A minibinder against a Fic family protein

The starting design is a 65-residue minibinder that lays two helices against a mostly helical face of its target, a Fic family protein. The complexes described here are computed models, and every binding outcome is a prediction drawn from them, not a measurement.

Target sequence: MRQVSQTGDWNEWCQFFFEAIYWQAVHNLEIAQSIHALYEEMKFIFTQTLSSKHSLAVLDFVFTYPVFRNSRLSELANIPPATANRFTKALLEKGILTLKEEASGRKSALYSFDRMMKLVRV

Starting design: GPEILLIAFIVVQGAAQYFYKIYFDDDDDDDDDDDDEYDRRYRRYNGFVSFANRILLAYIRSSLS

Structure prediction before any mutation:
Amino acid sequence: MRQVSQTGDWNEWCQFFFEAIYWQAVHNLEIAQSIHALYEEMKFIFTQTLSSKHSLAVLDFVFTYPVFRNSRLSELANIPPATANRFTKALLEKGILTLKEEASGRKSALYSFDRMMKLVRV
Amino acid sequence: GPEILLIAFIVVQGAAQYFYKIYFDDDDDDDDDDDDEYDRRYRRYNGFVSFANRILLAYIRSSLS
Repeated sequence: MRQVSQTGDWNEWCQFFFEAIYWQAVHNLEIAQSIHALYEEMKFIFTQTLSSKHSLAVLDFVFTYPVFRNSRLSELANIPPATANRFTKALLEKGILTLKEEASGRKSALYSFDRMMKLVRV
Repeated sequence: GPEILLIAFIVVQGAAQYFYKIYFDDDDDDDDDDDDEYDRRYRRYNGFVSFANRILLAYIRSSLS
């Protein structure tokens, strides 16, 4: 009967399958490490660029929501809209943010933190 | 412990990668049908990314270095 040979084939298939899961988990761990390194780099850059008591709150927001509307930044980081606008313009001029959609009508501008998006999209 | 947060990140990030491939890796011309459908797909992907990043930030803070 083929049960013994099927059991052997099943073990080899399971090893292949678990190895694939292992390599995917290693890849995602590498993503986490890359994001952590980026966060440490950006702590300095955001503090210098924004020169504000809100700099780290803005940093944490941008890392949590790498694609965001300016109105969401003001709301969730609890900063005045004019201040949020100044901050996003400063980060845009530094090349840290990319403008994806200009403000129009009822929608605030849409920004992207492309260095983060490149890490998580892969 | 903090290892649970890292495991959670790995799982949620894997889900985000899976949904990105399903929603955006096929270049069939179904986009002609509904721009609102494309926006919904992109919002779901961004939701997973944001959730994963929130978990990772909690992990980074718990490591306190």

The binder's first helix runs along target residues Gln24 to Ile35 and reaches the end of the target chain, Val120 to Val122. Its second helix covers target Ala32 to Tyr39 and Asp60 to Pro66. Each round alters the template, meaning the best design so far, and changes carry forward only when they improve on it.

Round 1 changes isoleucine 10 to leucine, and the binder is predicted to hold the target far more loosely. Binder Ile10 rests against target Ala25 and Asn28, with a backbone hydrogen bond to the latter. The variant has no reliable placement, which suggests that side-chain branching matters here.

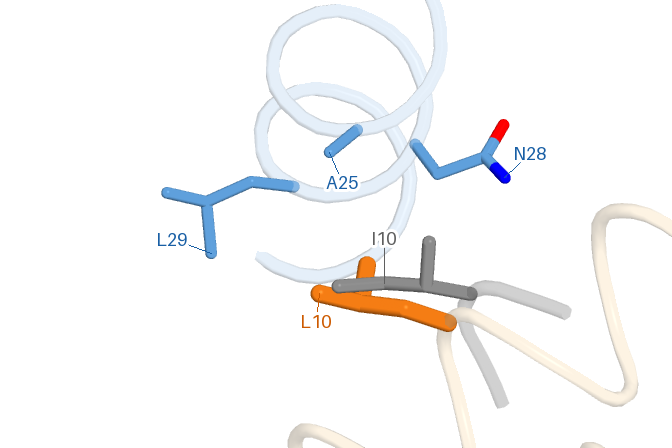
Isoleucine 10 to leucine, with the old side chain gray, the new one orange, and target Ala25, Asn28 and Leu29 blue. Here and below, any dashes link polar atoms that lie close in one sampled model; only those that persist from model to model count as bonds in the text.

In round 2, glutamine 13 to leucine strengthens predicted binding. Binder Gln13 touches target Asn28 and hydrogen bonds to the Val120 backbone. Leucine gives up that bond but nestles among target Asn28, Ile31 and Val120, probably a better match for this largely nonpolar patch. Elsewhere, binder Ile10 gains contact with target Leu29, and binder Tyr42 loses its hydrogen bond to target Arg121. This design becomes the template.

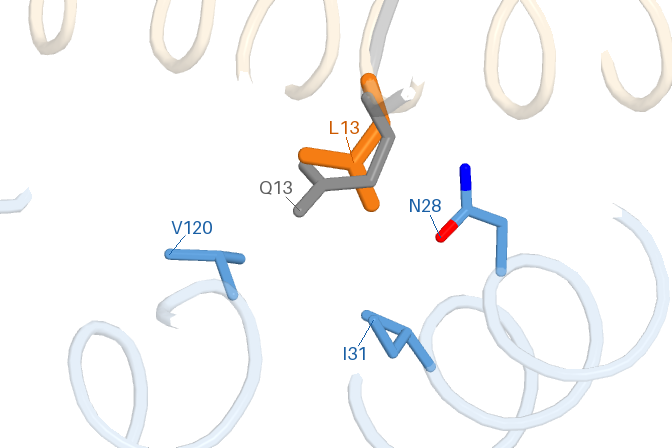
Glutamine 13 to leucine, with target Asn28, Ile31 and Val120.

When introduced in round 3, tyrosine 45 to serine severely impairs modelled binding. The template's Tyr45 lies against target Met117, and serine is probably too small to replace the ring. No dependable complex emerges.

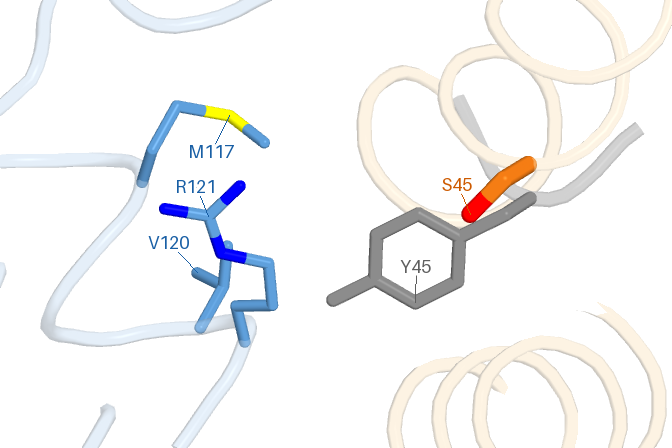
Tyrosine 45 to serine, with target Met117, Val120 and Arg121.

With leucine 13 to asparagine in round 4, the binder is expected to bind far more loosely, and its position becomes uncertain. Asparagine is polar and shorter than the original glutamine, so it may offer neither leucine's packing against target Ile31 and Val120 nor glutamine's hydrogen bond.

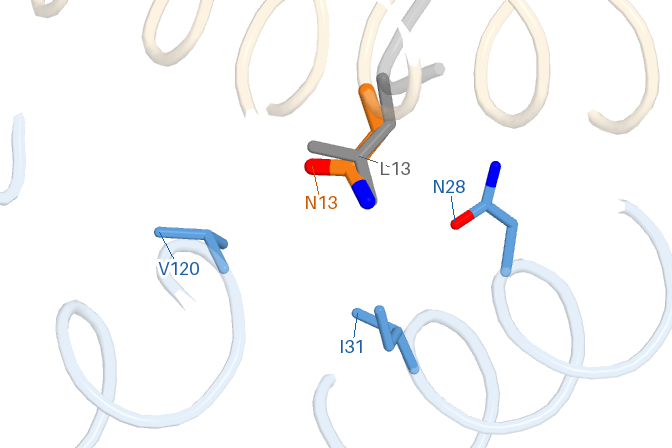
Leucine 13 to asparagine, with target Asn28, Ile31 and Val120.

Round 5 pairs leucine 13 to lysine with leucine 64 to isoleucine, greatly weakening predicted binding and leaving no trustworthy pose. Binder Leu64 only grazes target Glu40 and Lys43, so a charge beside target Ile31 and Val120 is the likelier cause, though the changes are not separated.

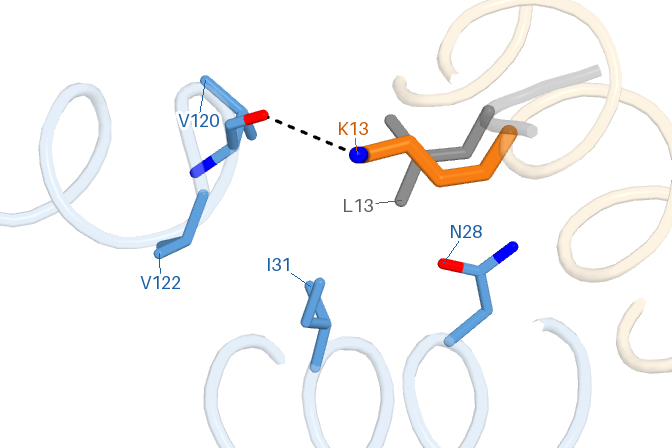
Leucine 13 to lysine, with target Asn28, Ile31, Val120 and Val122.

Introduced together in round 6, leucine 56 to phenylalanine and isoleucine 60 to threonine sharply impair computed binding. Binder Leu56 fits against target Ala32 and Ile35, and binder Ile60 against target His36. The ring may crowd the first site while threonine underfills the second, but the variant's placement is too doubtful to tell.

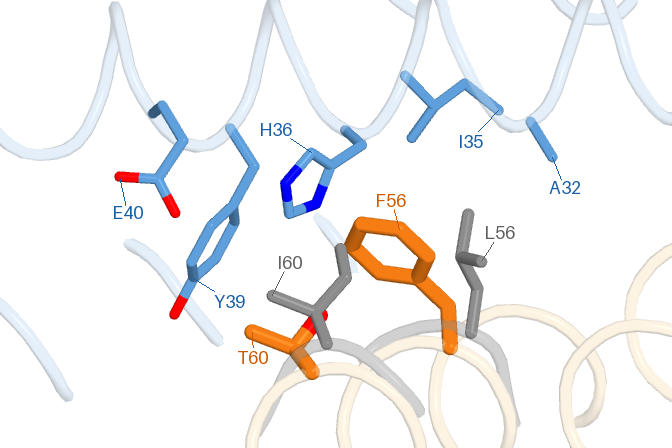
Leucine 56 to phenylalanine and isoleucine 60 to threonine, with target Ala32, Ile35, His36 and Tyr39.

Round 7 changes valine 49 to threonine, and the predicted hold is looser, with no settled pose. Binder Val49 sits against target Pro66 and Val120. Threonine has nearly the same shape, so the cost plausibly comes from putting a hydroxyl on a nonpolar surface.

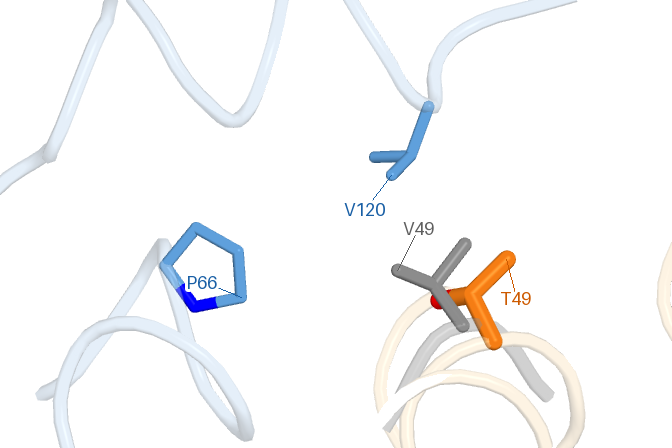
Valine 49 to threonine, with target Pro66 and Val120.

In round 8, phenylalanine 9 to lysine plus arginine 61 to tyrosine greatly weakens modelled binding. Binder Phe9 covers target Ala32 and Ile35, while binder Arg61 forms a salt bridge with target Asp60. The variant cannot be placed reliably, and losing either the nonpolar cover or the charge pair could be responsible.

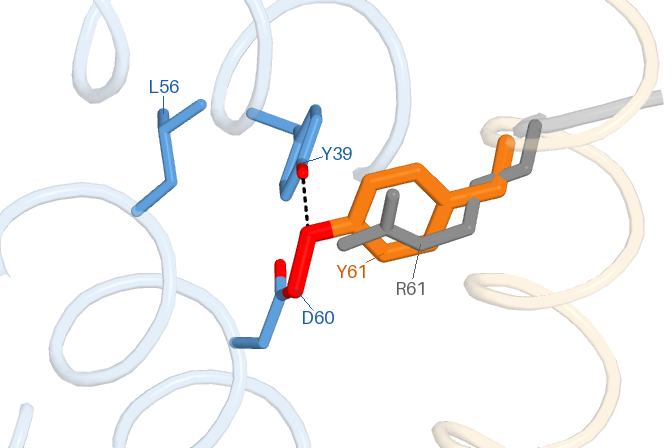
Arginine 61 to tyrosine, with target Tyr39, Leu56 and Asp60.

When made in round 9, arginine 54 to tyrosine and isoleucine 60 to asparagine badly impair predicted binding. In the template, Arg54 hydrogen bonds to target Tyr65, and Ile60 leans on target His36. Both interactions may suffer, but no clear arrangement emerges to show how.

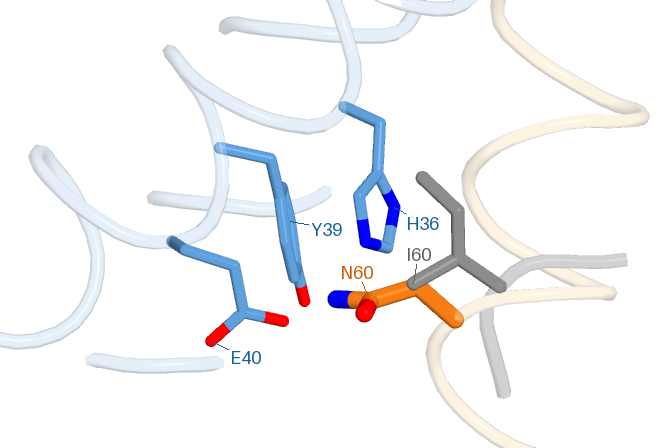
Isoleucine 60 to asparagine, with target His36, Tyr39 and Glu40.

Round 10 combines tyrosine 45 to serine with arginine 61 to lysine, giving much looser computed binding and an unresolved pose. Lysine keeps the charge that faces target Asp60. The serine, which removes the ring beside target Met117, is very damaging alone and could account for the result.

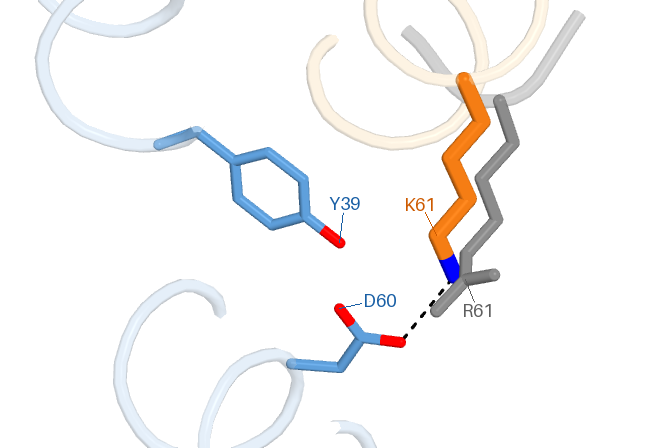
Arginine 61 to lysine, with target Tyr39 and Asp60.

In round 11, leucine 13 to phenylalanine with asparagine 46 to proline weakens predicted binding. Binder Phe13 still meets target Asn28, Ile31 and Val120, but proline loses the contact binder Asn46 makes with target Val67. Binder Phe9, Val49 and Asn53 part from target Ile35, Val120 and Met116 respectively, although Asn53 gains a hydrogen bond to the target's Thr64 backbone. Proline may distort the helix, or the larger ring may shift the fit.

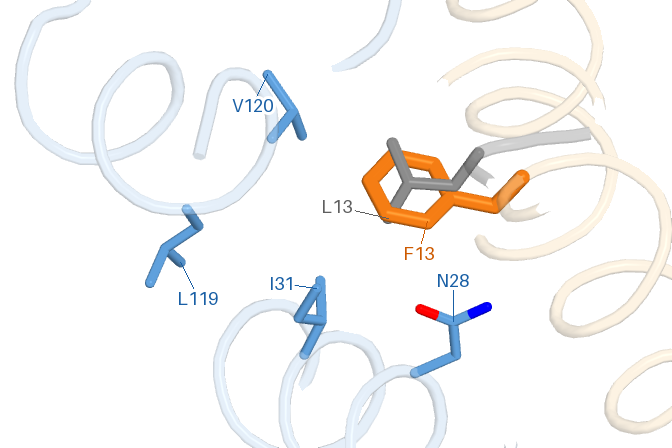
Leucine 13 to phenylalanine, with target Asn28, Ile31, Leu119 and Val120.

Introduced in round 12, leucine 6 to asparagine is expected to impair binding severely, and no convincing complex results. Binder Leu6 meets target Leu29, a hydrophobic pairing that an amide probably cannot sustain.

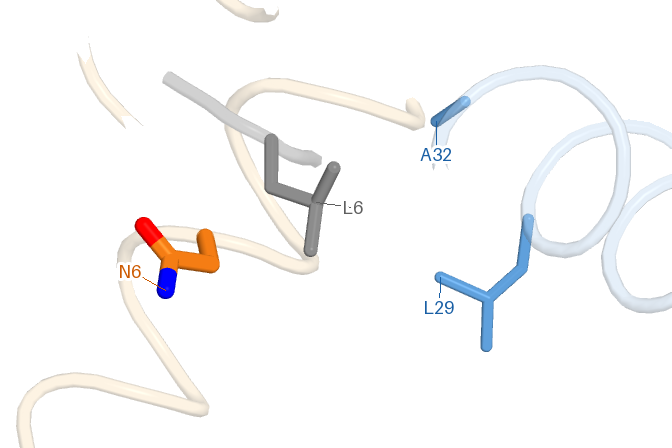
Leucine 6 to asparagine, laid onto the earlier design's pose, with target Leu29 and Ala32.

Round 13 changes phenylalanine 9 to glutamate and leucine 56 to tyrosine, and the binder is predicted to bind far more loosely, in no definite orientation. The original residues converge on target Ala32 and Ile35 from different helices. That nonpolar patch may reject the charge, the bulky ring or both.

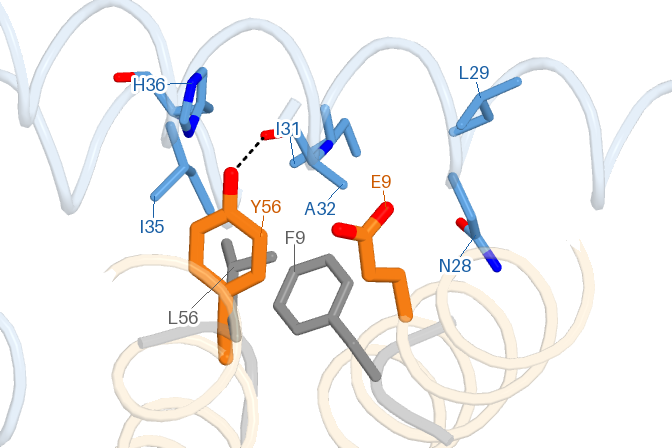
Leucine 56 to tyrosine and phenylalanine 9 to glutamate, with target Ile31, Ala32, Ile35 and His36.

In round 14, phenylalanine 9 to leucine greatly weakens modelled binding and leaves the placement in doubt. Being nonpolar is apparently not enough here, and covering target Ala32 and Ile35 seems to take the ring's reach or flat shape.

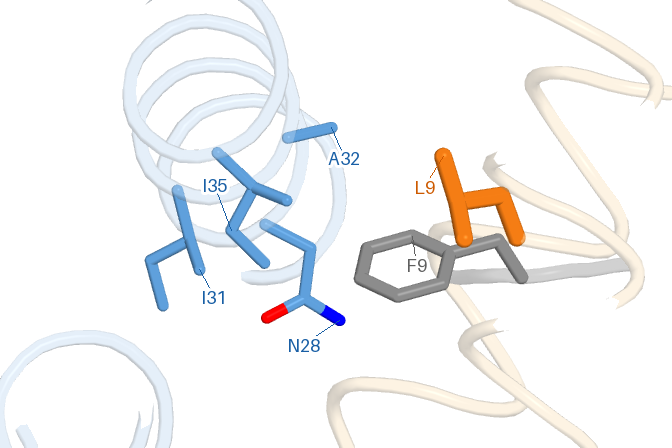
Phenylalanine 9 to leucine, with target Asn28, Ile31, Ala32 and Ile35.

When combined in round 15, leucine 6 to aspartate and glutamine 17 to asparagine sharply impair predicted binding, with no firm pose. Binder Gln17 hydrogen bonds to target Gln24 and Asn28 and touches Val122. A shorter amide may not reach them, while aspartate would bring a charge to target Leu29.

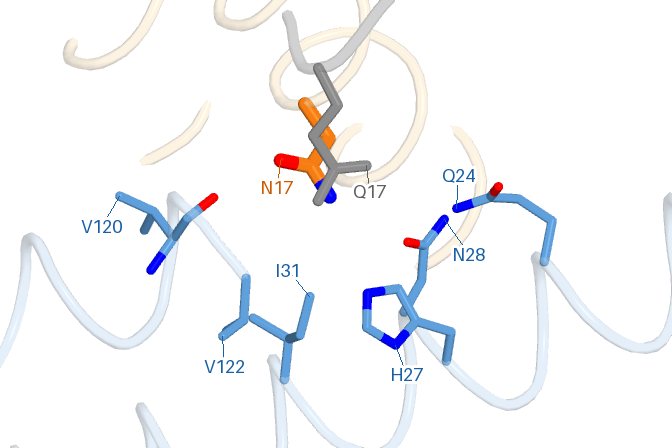
Glutamine 17 to asparagine, with target Gln24, His27, Asn28 and Val122.

Round 16 changes glutamine 17 to methionine and leucine 56 to isoleucine, for a far looser computed hold and an uncertain placement. Methionine cannot reproduce the amide's hydrogen bonds to target Gln24 and Asn28, and isoleucine presents a different shape to target Ala32 and Ile35. Either could explain the loss.

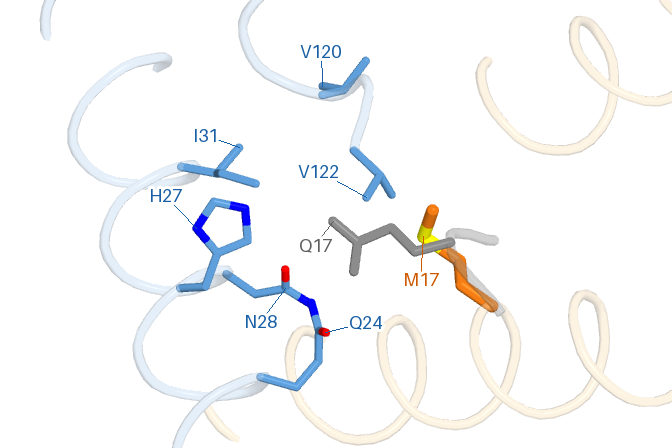
Glutamine 17 to methionine, laid onto the earlier design's pose, with target Gln24, His27, Asn28 and Val122.

In round 17, asparagine 46 to leucine with arginine 61 to lysine greatly strengthens predicted binding. Binder Leu46 keeps the contact with target Val67 and adds Met117, both nonpolar partners, while binder Lys61 preserves the salt bridge to target Asp60. Binder Asp39 no longer sits near the like-charged target Glu101, and binder Asn53 loses touch with target Met116. The added packing is a plausible cause, but neither change is tested alone. Both enter the template.

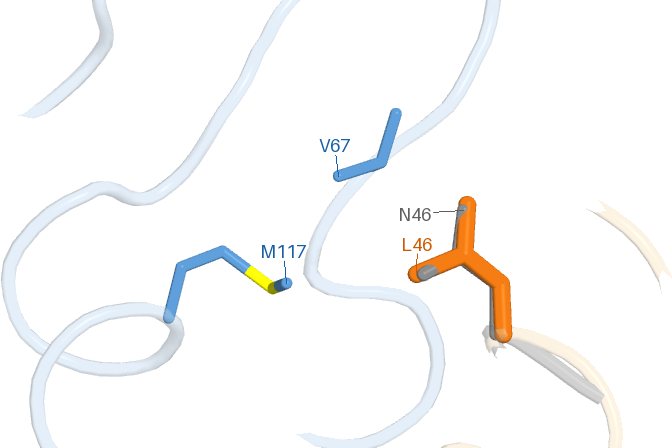
Asparagine 46 to leucine, with target Val67 and Met117.

Introduced in round 18, tyrosine 42 to aspartate and leucine 64 to asparagine improve modelled binding. Binder Tyr42 only brushes target Met117, and aspartate makes no lasting contact. Binder Asn64 hydrogen bonds to target Glu40, where the template's leucine has no steady partner. Binder Tyr20 moves from target Arg121 to Val122, binder Lys21 joins it there, and binder Tyr45 gains a hydrogen bond to the target's Val120 backbone. The benefit may come from either change, and both are kept.

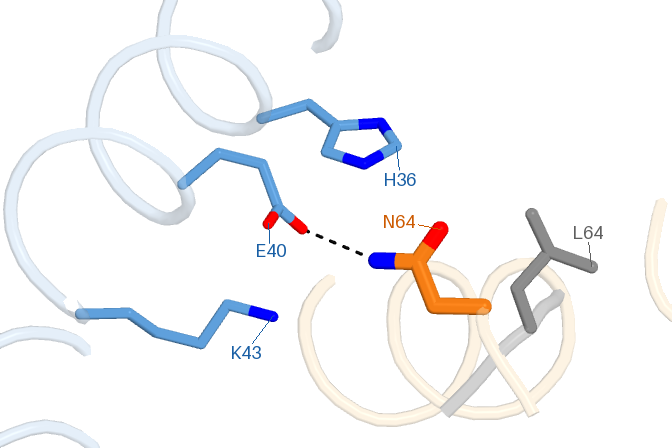
Leucine 64 to asparagine, with target His36, Glu40 and Lys43.

The round 18 design is the best overall, differing from the start by Leu13, Asp42, Leu46, Lys61 and Asn64. It is predicted to bind far better than the starting design, and its interface is modelled with confidence.

Final design: GPEILLIAFIVVLGAAQYFYKIYFDDDDDDDDDDDDEYDRRDRRYLGFVSFANRILLAYIKSSNS

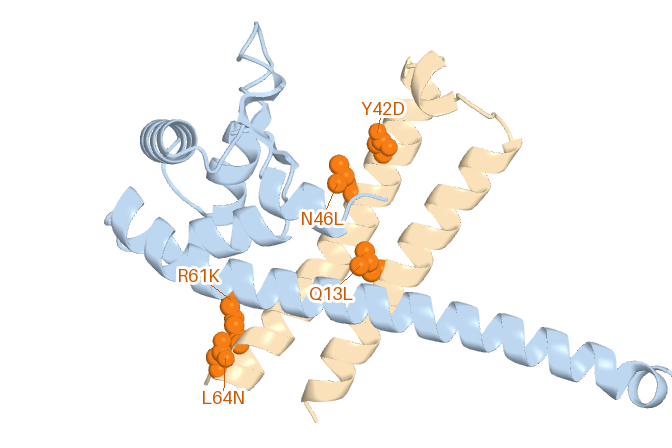
The final complex, with the target pale blue, the binder pale orange and side chains that differ from the start as orange spheres.

Against this target, the predictions favor closely fitted nonpolar side chains. On the binder's first helix, these are Leu6 against target Leu29, Phe9 over target Ala32 and Ile35, Ile10 by target Ala25, and Leu13 against target Ile31. On the second, they favor an aromatic Tyr45 and a small, nonpolar Val49 near target Val120. Paired changes give less direct support to binder Leu46 across target Val67 and Met117, and to binder Leu56 and Ile60 along target Ala32 to Tyr39.

Around that core, again on the evidence of paired changes, the favored binder offers polar partners: Gln17 for target Gln24 and Asn28, Arg54 for target Tyr65, a positive charge at position 61 for target Asp60, and Asn64 for target Glu40. Binder Ser50 and Asn53, which hydrogen bond to the target backbone, and Leu57, which lies against target Tyr39 and Phe63, also line the interface but are never varied. The predictions argue against polar or charged residues in the nonpolar core, and possibly against proline within the second helix. Even mild swaps call for caution, since leucine at either position 9 or 10 carries a large predicted cost.